Q: Which surface of the target does the binder cover? The target is a Methanobacteriaceae transposase of the homeodomain-like superfamily, and the design is a 63-residue minibinder.

Target sequence: MSGKSKINVFNKMTKTALDEEISTYVAYHRYYQRLIAVKIVSEGNTIADAANILGKSYQTVHRWIKTCESEGLEGLKPSFGGGRPSKLTYDQLIELDKIIEKTPNMSMKDVHLLVNEKFNVDYSLKQIGKIVRKLGYNYSKAYPKFSKSPEDAEEQLKKT

Starting binder: HPKVTEEEIQILKEKFEKYLKSGSLTDLKEFLNYFEKIKDRFTYKELADILREFVPKLIIALQ

Structure prediction before any mutation:
């Protein structure tokens, strides 16, 4: 089956698979960090060590440890679908993906202006490029158009 | 922009498993550094998939 890259084989659509993937990533990434923090401390290291290694504040890790002590690992579960990037939410990333997919011939500059104006954020052009590539789009220097394919999507994992 | 290879994914998983078994900060830092080195070459789907595998293993290791 050659068409399995980004579309449901049965072509029965409720939500895009990308929407679910972004939401899943945000939730699992948060839970993963909290679980590693608890494991570091459970192995005899300090809260400060865990905070340093994970790039988090002492107060954040302290809160996670206290929550784990009172509520166990269940208390560490994040609110699924409630990710808070500093600028774009996961719903906004999903909306951006839909716009790019349905609007051929957008340049990176067009996307930059669109994102900052529509979502009231202040991204640089470089940051927009990273977001677009993480959504699975390829930007060709020879043909400055966005394309989405299995091969191009995986190339998005390489950062500038 | 080369994509993440199957070999790199396997190395990442092996470093993760090594940390889970040893509990050493050295192994943890090797895992985290390797993950950071290749992380930007994953799509959101691939990141979700890998973390969906890692989280249950962390939960088991903590029980």
């Amino acid at each position: 089956m050659s068409g399995k890259s980004k579309i449901n084989v049965f072509n029965k659509m409720t939500k895009t698979a990308l929407d679910e993937e972004i939401s899943t990533y945000v939730a699992y990434h948060r839970y993963y960090q909290r679980l590693i923090a608890v494991k570091i401390v459970s192995e005899g290291n300090t809260i400060a060590d865990a905070a340093n290694i994970l790039g988090k504040s002492y107060q954040t890790v302290h809160r996670w440890i206290k929550t784990c002590e009172s509520e166990g690992l269940e208390g560490l579960k994040p609110s699924f679908g409630g990710g808070r990037p500093s600028k774009l939410t996961y719903d906004q990333l999903i909306e951006l993906d839909k716009i790019i997919e349905k609007t051929p011939n957008m340049s990176m500059k067009d996307v930059h202006l669109l994102v900052n104006e529509k979502f009231n954020v202040d991204y640089s052009l470089k940051q927009i490029g990273k977001i677009v590539r993480k959504l699975g789009y390829n930007y060709s220097k020879a043909y400055p158009k966005f394309s989405k394919s299995p091969e191009d999507a995986e190339e998005q994992l390489k950062k500038t | 922009h080369p994509k993440v290879t199957e070999e790199e994914i396997q190395i990442l998983k092996e470093k993760f498993e090594k940390y889970l078994k040893s509990g050493s900060l050295t192994d943890l830092k090797e895992f985290l550094n390797y993950f950071e080195k290749i992380k930007d070459r994953f799509t959101y789907k691939e990141l979700a998939d890998i973390l969906r595998e890692f989280v249950p293993k962390l939960i088991i290791a903590l029980q």

A: It covers a mostly helical face, running from target Glu21 past Tyr25, Tyr28, Tyr31 and Tyr32 to Leu35, Ile36, Lys39 and Glu43, and taking in Ile53 and Leu73. All structures and outcomes here come from computational prediction, with no laboratory measurement. Each mutant is built on and compared with the best design so far, called the reference.

Q: Binder Lys3 sits in a loop with no lasting target contact. Good or bad for binding: lysine 3 to serine?

A: Good, by prediction, and this mutant becomes the reference. Ser3 makes no lasting contact either, so the contacts leave the gain unexplained.

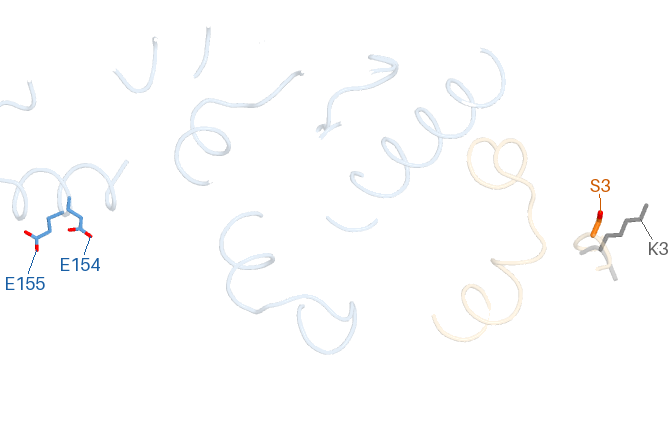
Lysine 3 to serine, with the old side chain in gray, the new one in orange, and target Glu154 and Glu155 in blue. In every panel, a dashed line is a polar contact in that particular model; the text goes by what most predictions agree on, which may be fewer bonds.

Q: In helix 3, binder Tyr44 rests on target Glu21, Ile22 and Tyr25, and binder Leu62 on target Leu35, Val38, Lys39 and Leu73. What's the outcome of tyrosine 44 to leucine with leucine 62 to lysine?

A: A large predicted reduction in binding. The binder can no longer be placed reliably. Losing a ring and putting a charge in a greasy patch could both contribute.

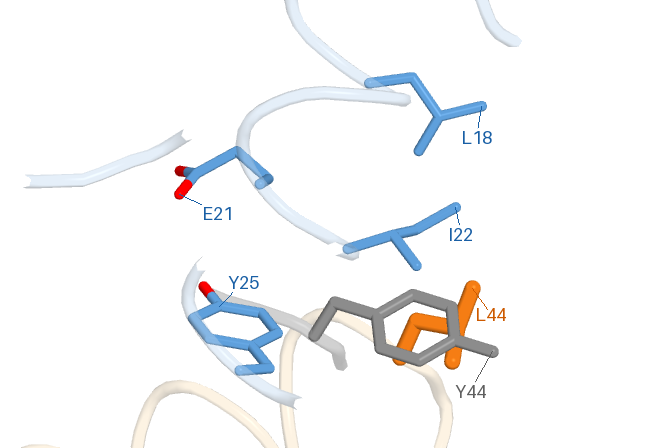
Tyrosine 44 to leucine, with target Leu18, Glu21, Ile22 and Tyr25.

Q: Binder Ile59, in helix 3, touches target Tyr31 and Leu35. Would isoleucine 59 to glutamate hurt the binder's grip?

A: No, predicted binding holds steady, and the reference stays. Glu59 hydrogen-bonds to target Tyr31 and lies against it and Leu73, perhaps offsetting the lost hydrophobic contact.

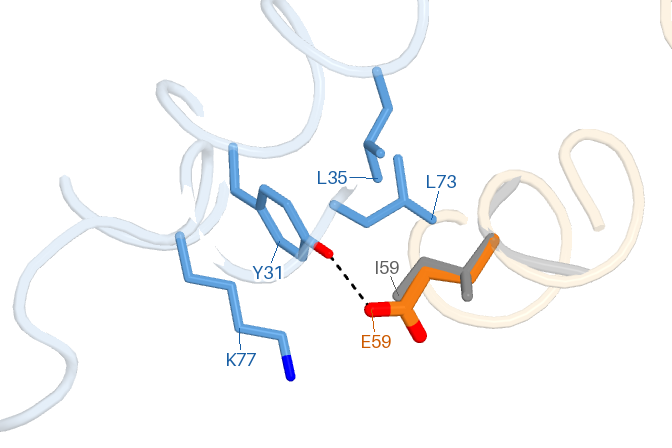
Isoleucine 59 to glutamate, with target Tyr31, Leu35 and Leu73.

Q: On that helix, binder Lys45 grazes target Glu21, while binder Val55 nestles among target Tyr28, Tyr31, Tyr32 and Leu35. Does lysine 45 to asparagine with valine 55 to glutamate improve complementarity?

A: No, predicted binding worsens sharply, and no dependable complex emerges. Burying a carboxylate at position 55 is a plausible cause, though the mutations are not separated.

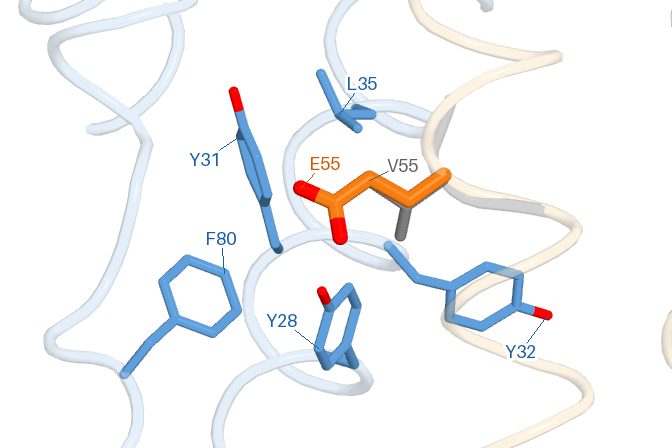
Valine 55 to glutamate, overlaid on the reference pose, with target Tyr28, Tyr31, Tyr32 and Leu35.

Q: What happens if we go with tyrosine 44 to leucine alone, replacing the ring that lies on target Glu21, Ile22 and Tyr25?

A: Modelled binding gets much weaker. Leu44 keeps only target Tyr25, suggesting that it is too small to span this patch.

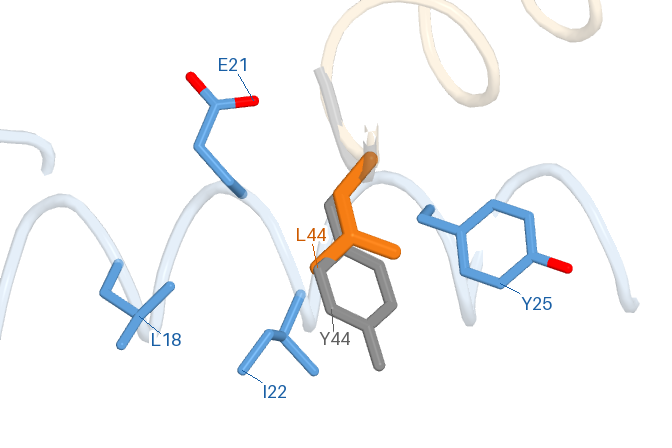
Tyrosine 44 to leucine, beside target Glu21, Ile22 and Tyr25.

Q: In helix 2, binder Leu25 meets target Ile40, Asn45 and Ile53, and binder Leu32 skims target Tyr32, Ile36, Ile53 and Leu54. Tell me whether leucine 25 to isoleucine with leucine 32 to valine gains or loses affinity.

A: It loses a great deal of predicted affinity. Ile25 merely brushes target Asn45, although Val32 settles against target Ile53. Both new side chains branch next to the backbone, which may suit the helix and its packing less well.

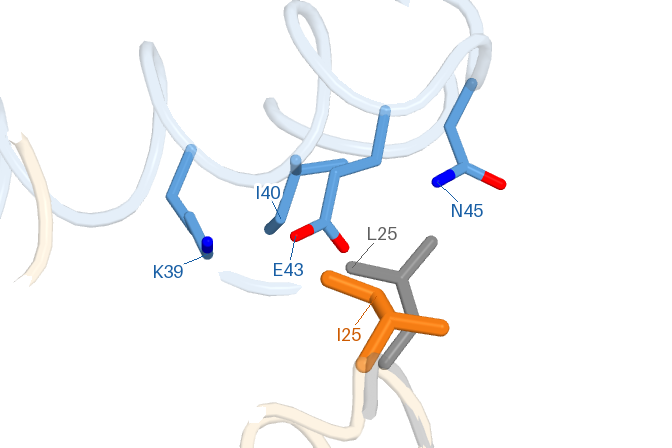
Leucine 25 to isoleucine, with the old binder overlaid on the new pose, near target Ile40 and Asn45.

Q: Binder Tyr19, in helix 1, leans on target Lys39 and hydrogen-bonds to Glu43. Binder Leu58, in helix 3, contacts target Tyr32, Leu35 and Ile36. Good or bad: tyrosine 19 to leucine with leucine 58 to lysine?

A: Very bad for predicted binding, leaving the binder's position uncertain. Leucine cannot make the hydrogen bond, and lysine brings charge to a nonpolar surface; either might matter.

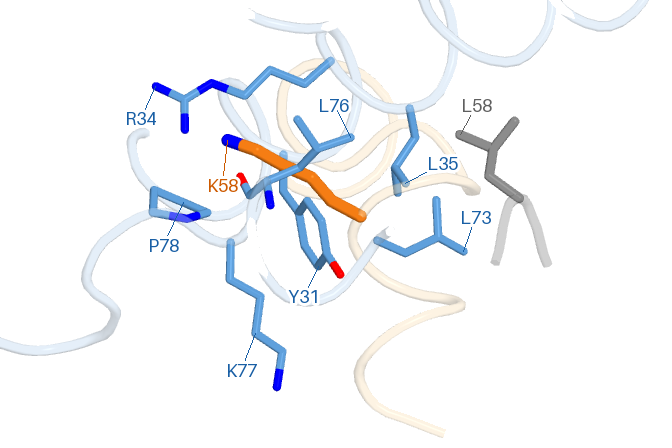
Leucine 58 to lysine, overlaid on the reference pose, with target Tyr31, Leu35 and Leu73.

Q: Back at binder Tyr44, against target Glu21, Ile22 and Tyr25, what's the outcome of tyrosine 44 to valine?

A: A steep reduction in computed binding. Val44 keeps target Glu21 and Ile22 but misses Tyr25, the reverse of leucine. Apparently neither smaller side chain covers what the ring does.

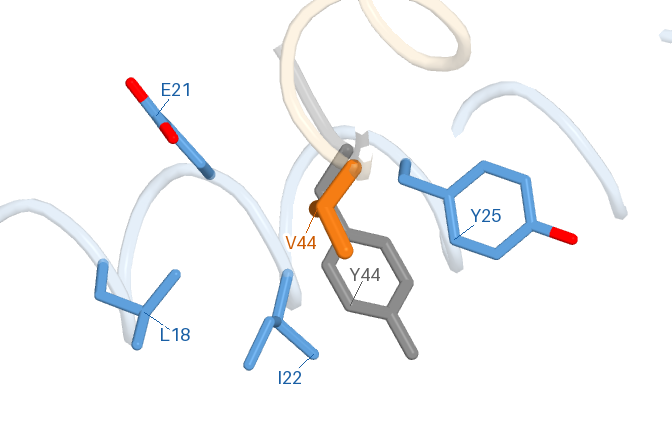
Tyrosine 44 to valine, with target Glu21, Ile22 and Tyr25.

Q: Binder Phe35, in helix 2, touches target Tyr32, and binder Arg52, in helix 3, lies along target Tyr28. Would phenylalanine 35 to tyrosine with arginine 52 to serine hurt the grip?

A: Yes, it is expected to weaken binding greatly. Both new residues keep the same partners, so the contacts do not account for the drop.

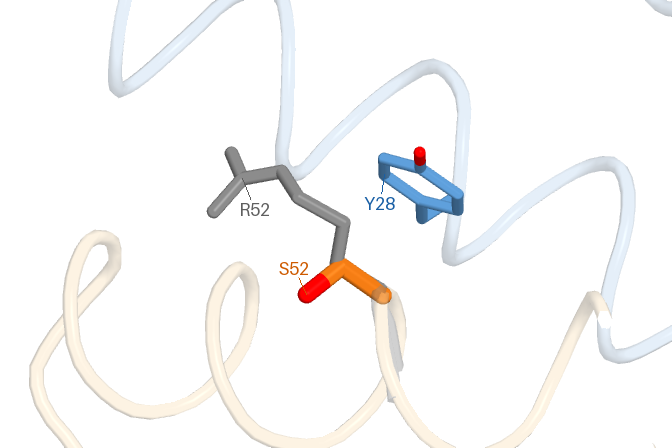
Arginine 52 to serine, with the old binder overlaid on the new pose, beside target Tyr28.

Q: Does valine 55 to tyrosine improve complementarity where the valine meets target Tyr28, Tyr31, Tyr32 and Leu35?

A: No, modelled binding is far worse, with no trustworthy bound arrangement. The site is already walled with rings and probably lacks room for another.

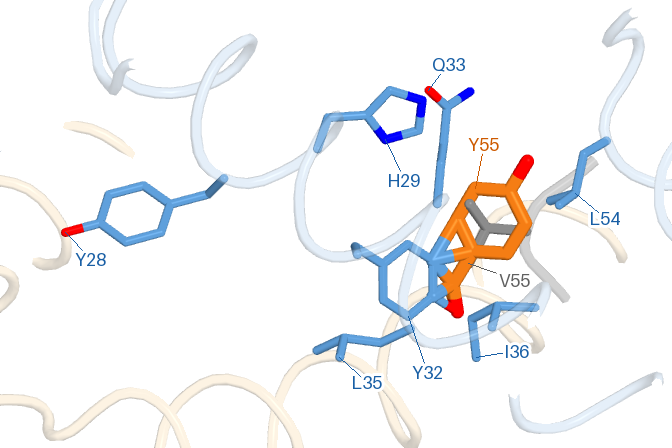
Valine 55 to tyrosine, with target Tyr28, His29, Tyr32 and Leu35.

Q: Binder Leu20, in helix 1, rests on target Lys39, and binder Gly23, in the following loop, just reaches target Lys39 and Glu43. What happens with leucine 20 to tryptophan and glycine 23 to arginine?

A: Predicted binding gets much weaker, and the docking becomes unclear. The added bulk may crowd this edge, or arginine may repel target Lys39.

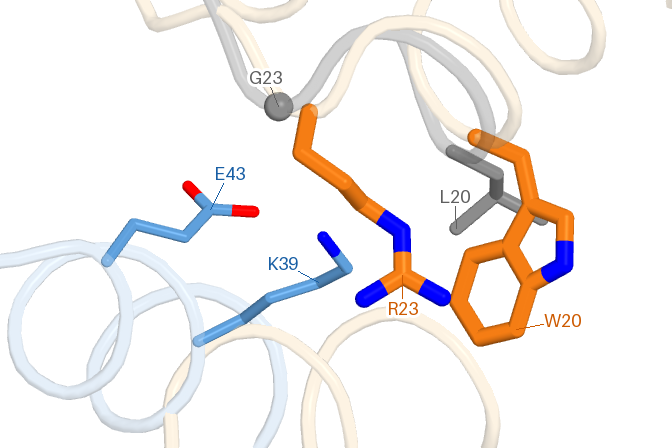
Glycine 23 to arginine and leucine 20 to tryptophan, overlaid on the reference pose, with target Lys39 and Glu43.

Q: Binder Ala48, in helix 3, sits on target Thr24 and Tyr25, while binder Gly23 grazes target Lys39 and Glu43. Tell me whether glycine 23 to serine with alanine 48 to threonine gains or loses affinity.

A: It gains predicted affinity, and both mutations join Ser3 in the reference. Ser23 hydrogen-bonds to target Lys39 and Glu43, and Thr48 shifts to target Tyr28. Meanwhile, binder Tyr19 loses its bond to target Glu43, and binder Leu20 and Val55 ease off target Lys39 and Tyr28, respectively. The new contacts seem to outweigh these losses, but neither mutation can be credited alone.

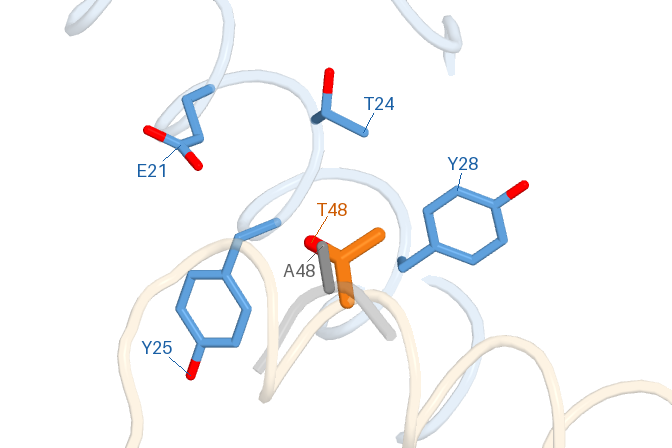
Alanine 48 to threonine, with target Thr24, Tyr25 and Tyr28.

Q: Binder Tyr19 still leans on target Lys39, which binder Leu20 now only brushes. Good or bad: tyrosine 19 to tryptophan with leucine 20 to valine?

A: Neither, as predicted binding is about the same, and the reference stands. Both new residues contact target Lys39, and Trp19 also reaches target Ile36. Extra packing here seems to add little.

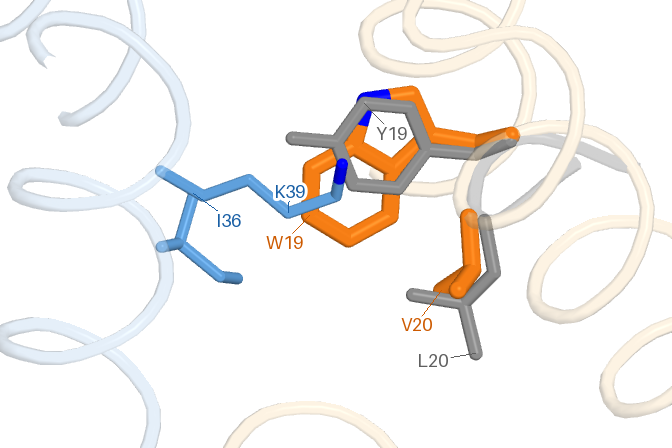
Tyrosine 19 to tryptophan and leucine 20 to valine, with the old binder overlaid on the new pose, near target Ile36 and Lys39.

Q: In this reference, binder Ile59 still touches target Tyr31 and Leu35. What's the outcome of isoleucine 59 to glutamate now?

A: No meaningful shift in computed binding, so isoleucine stays. Glu59 hydrogen-bonds to target Tyr31 and contacts it, Leu35 and Leu73. Its carbon stem may supply packing while its charged tip stays near water.

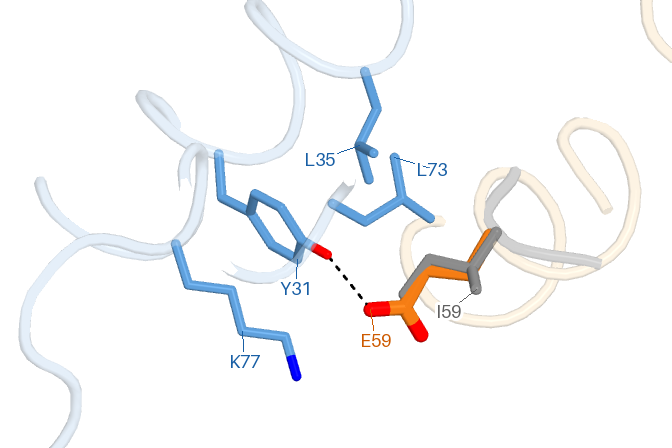
Isoleucine 59 to glutamate, beside target Tyr31, Leu35, Leu73 and Lys77.

Q: Would combining tyrosine 19 to tryptophan, at target Lys39, with isoleucine 59 to glutamate, at target Tyr31 and Leu35, hurt the grip?

A: No, binding is expected to hold steady, and the reference is unchanged. Trp19 adds target Ile36, while Glu59 bonds to target Tyr31 and trades Leu35 for Leu73. Binder Leu20 regains target Lys39, and the binder's own Lys39 hydrogen-bonds to target Tyr25. Both mutated positions appear tolerant, though the added contacts bring no clear gain.

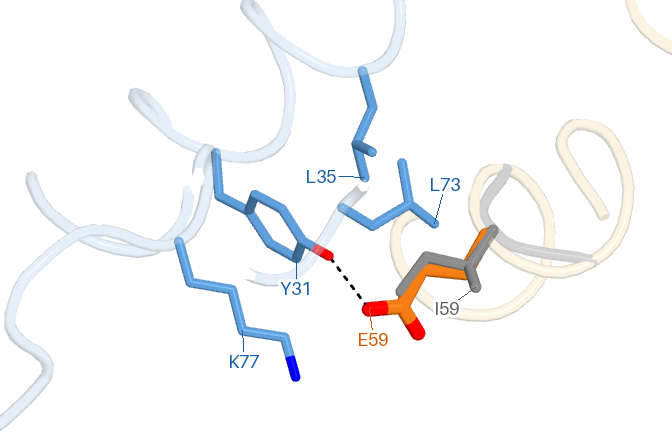
Isoleucine 59 to glutamate, near target Tyr31, Leu35 and Leu73.

Q: In helix 3, binder Thr48 touches target Tyr28, and binder Leu51 lies among target Tyr25, Tyr28, His29 and Tyr32. Does threonine 48 to phenylalanine with leucine 51 to isoleucine improve complementarity?

A: No, predicted binding worsens greatly. Phe48 spreads over target Thr24, Tyr25 and Tyr28, while Ile51 loses target Tyr25. Binder Tyr44 leaves target Glu21 and Ile22 for Lys134, and binder Leu28 loses target Ile53. Binder Phe54 and Val55 pick up target Tyr32 and Tyr28, respectively, but the pair of mutations seems to disturb more useful packing than it creates.

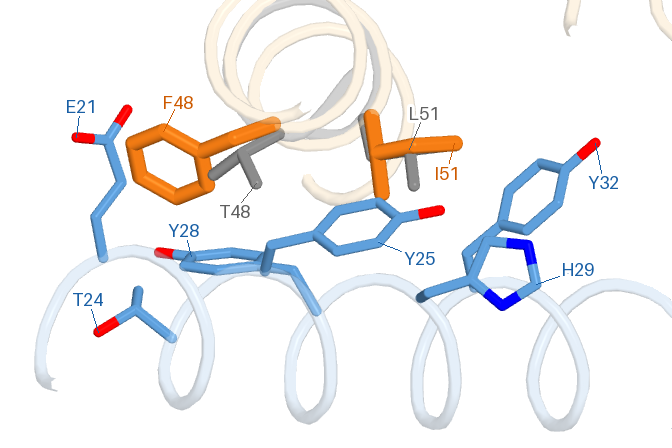
Threonine 48 to phenylalanine and leucine 51 to isoleucine, with the old binder overlaid on the new pose, near target Tyr25, Tyr28 and Tyr32.

Q: Binder Leu32, in helix 2, lightly touches target Tyr32, Ile53 and Leu54. What happens if we go with leucine 32 to phenylalanine?

A: Computed binding gets far weaker, and the binder finds no convincing placement. Light contact need not mean spare room: the ring may clash with the target or the binder's own core.

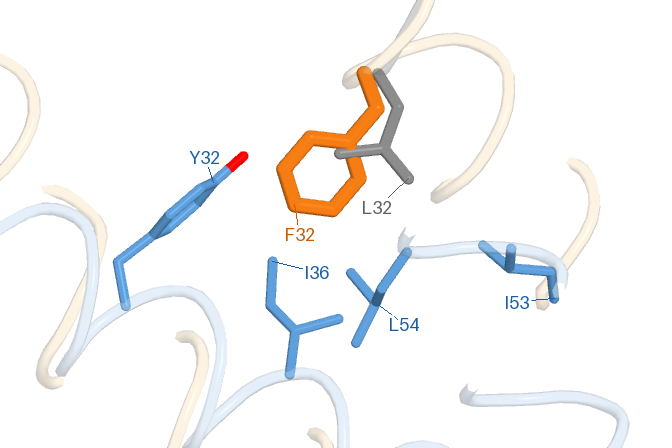
Leucine 32 to phenylalanine, overlaid on the reference pose, with target Tyr32, Ile36, Ile53 and Leu54.

Q: Binder Leu20 grazes target Lys39, and binder Tyr44 covers target Glu21, Ile22 and Tyr25. Tell me whether leucine 20 to aspartate with tyrosine 44 to lysine gains or loses affinity.

A: It loses predicted affinity heavily, and no reliable complex appears, despite opposite charges near both sites. Removing the ring may be costly, as with leucine and valine at position 44, but aspartate could contribute too.

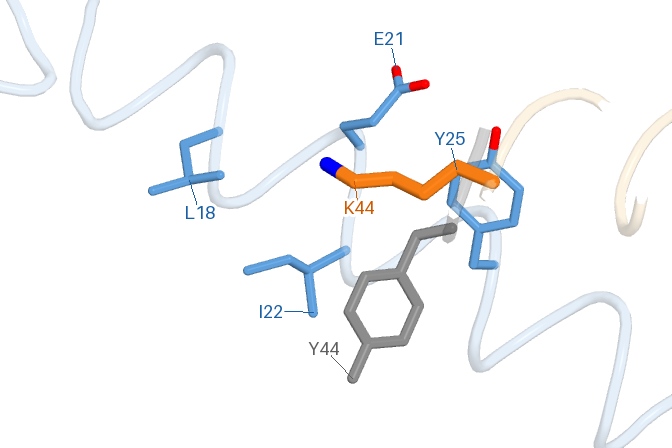
Tyrosine 44 to lysine, with target Glu21, Ile22 and Tyr25.

Q: Which design is best overall?

A: The one carrying lysine 3 to serine, glycine 23 to serine and alanine 48 to threonine. Its predicted binding is far better than the starting design's, and its interface is modelled with confidence.

Final binder: HPSVTEEEIQILKEKFEKYLKSSSLTDLKEFLNYFEKIKDRFTYKELTDILREFVPKLIIALQ

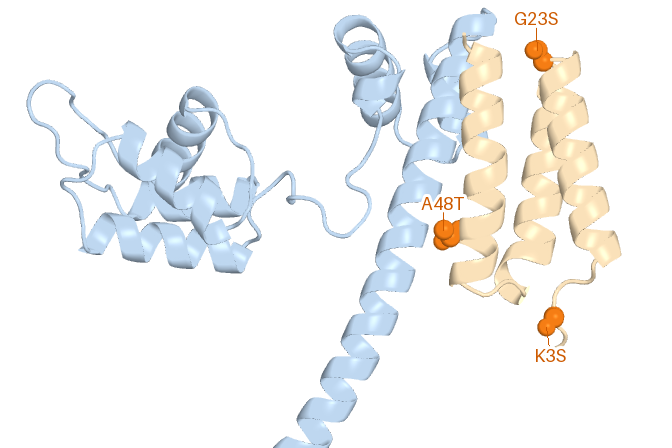
The final complex, with the target in pale blue, the binder in pale orange, and side chains that differ from the start as orange spheres.

Q: So what does this target want from a binder?

A: The predictions favor a closely fitted hydrophobic face. Binder helix 3 carries most of it, laying Tyr44, Leu47, Leu51, Val55, Leu58 and Leu62 along the target's tyrosines and neighboring aliphatic residues, while binder Arg52 hydrogen-bonds to target Tyr28. From helix 2, Leu25 and Leu28 cover target Ile40 and Ile53, and binder Phe31 and Phe35 meet target Tyr32.

Among the binder residues tried, they favor tyrosine's ring at 44, compact valine at 55 and leucine at 32, along with serine at 3 and the pairing of a hydrogen-bonding serine at 23 with threonine at 48. Tryptophan at 19 and glutamate at 59 are tolerated without gain.

They argue most directly against smaller aliphatic residues at 44 and aromatic bulk at 32 or 55. Charges at 44, 55, 58 or 62 and large side chains at 20, 23 or 48 also look best avoided, though that evidence comes only from paired mutations.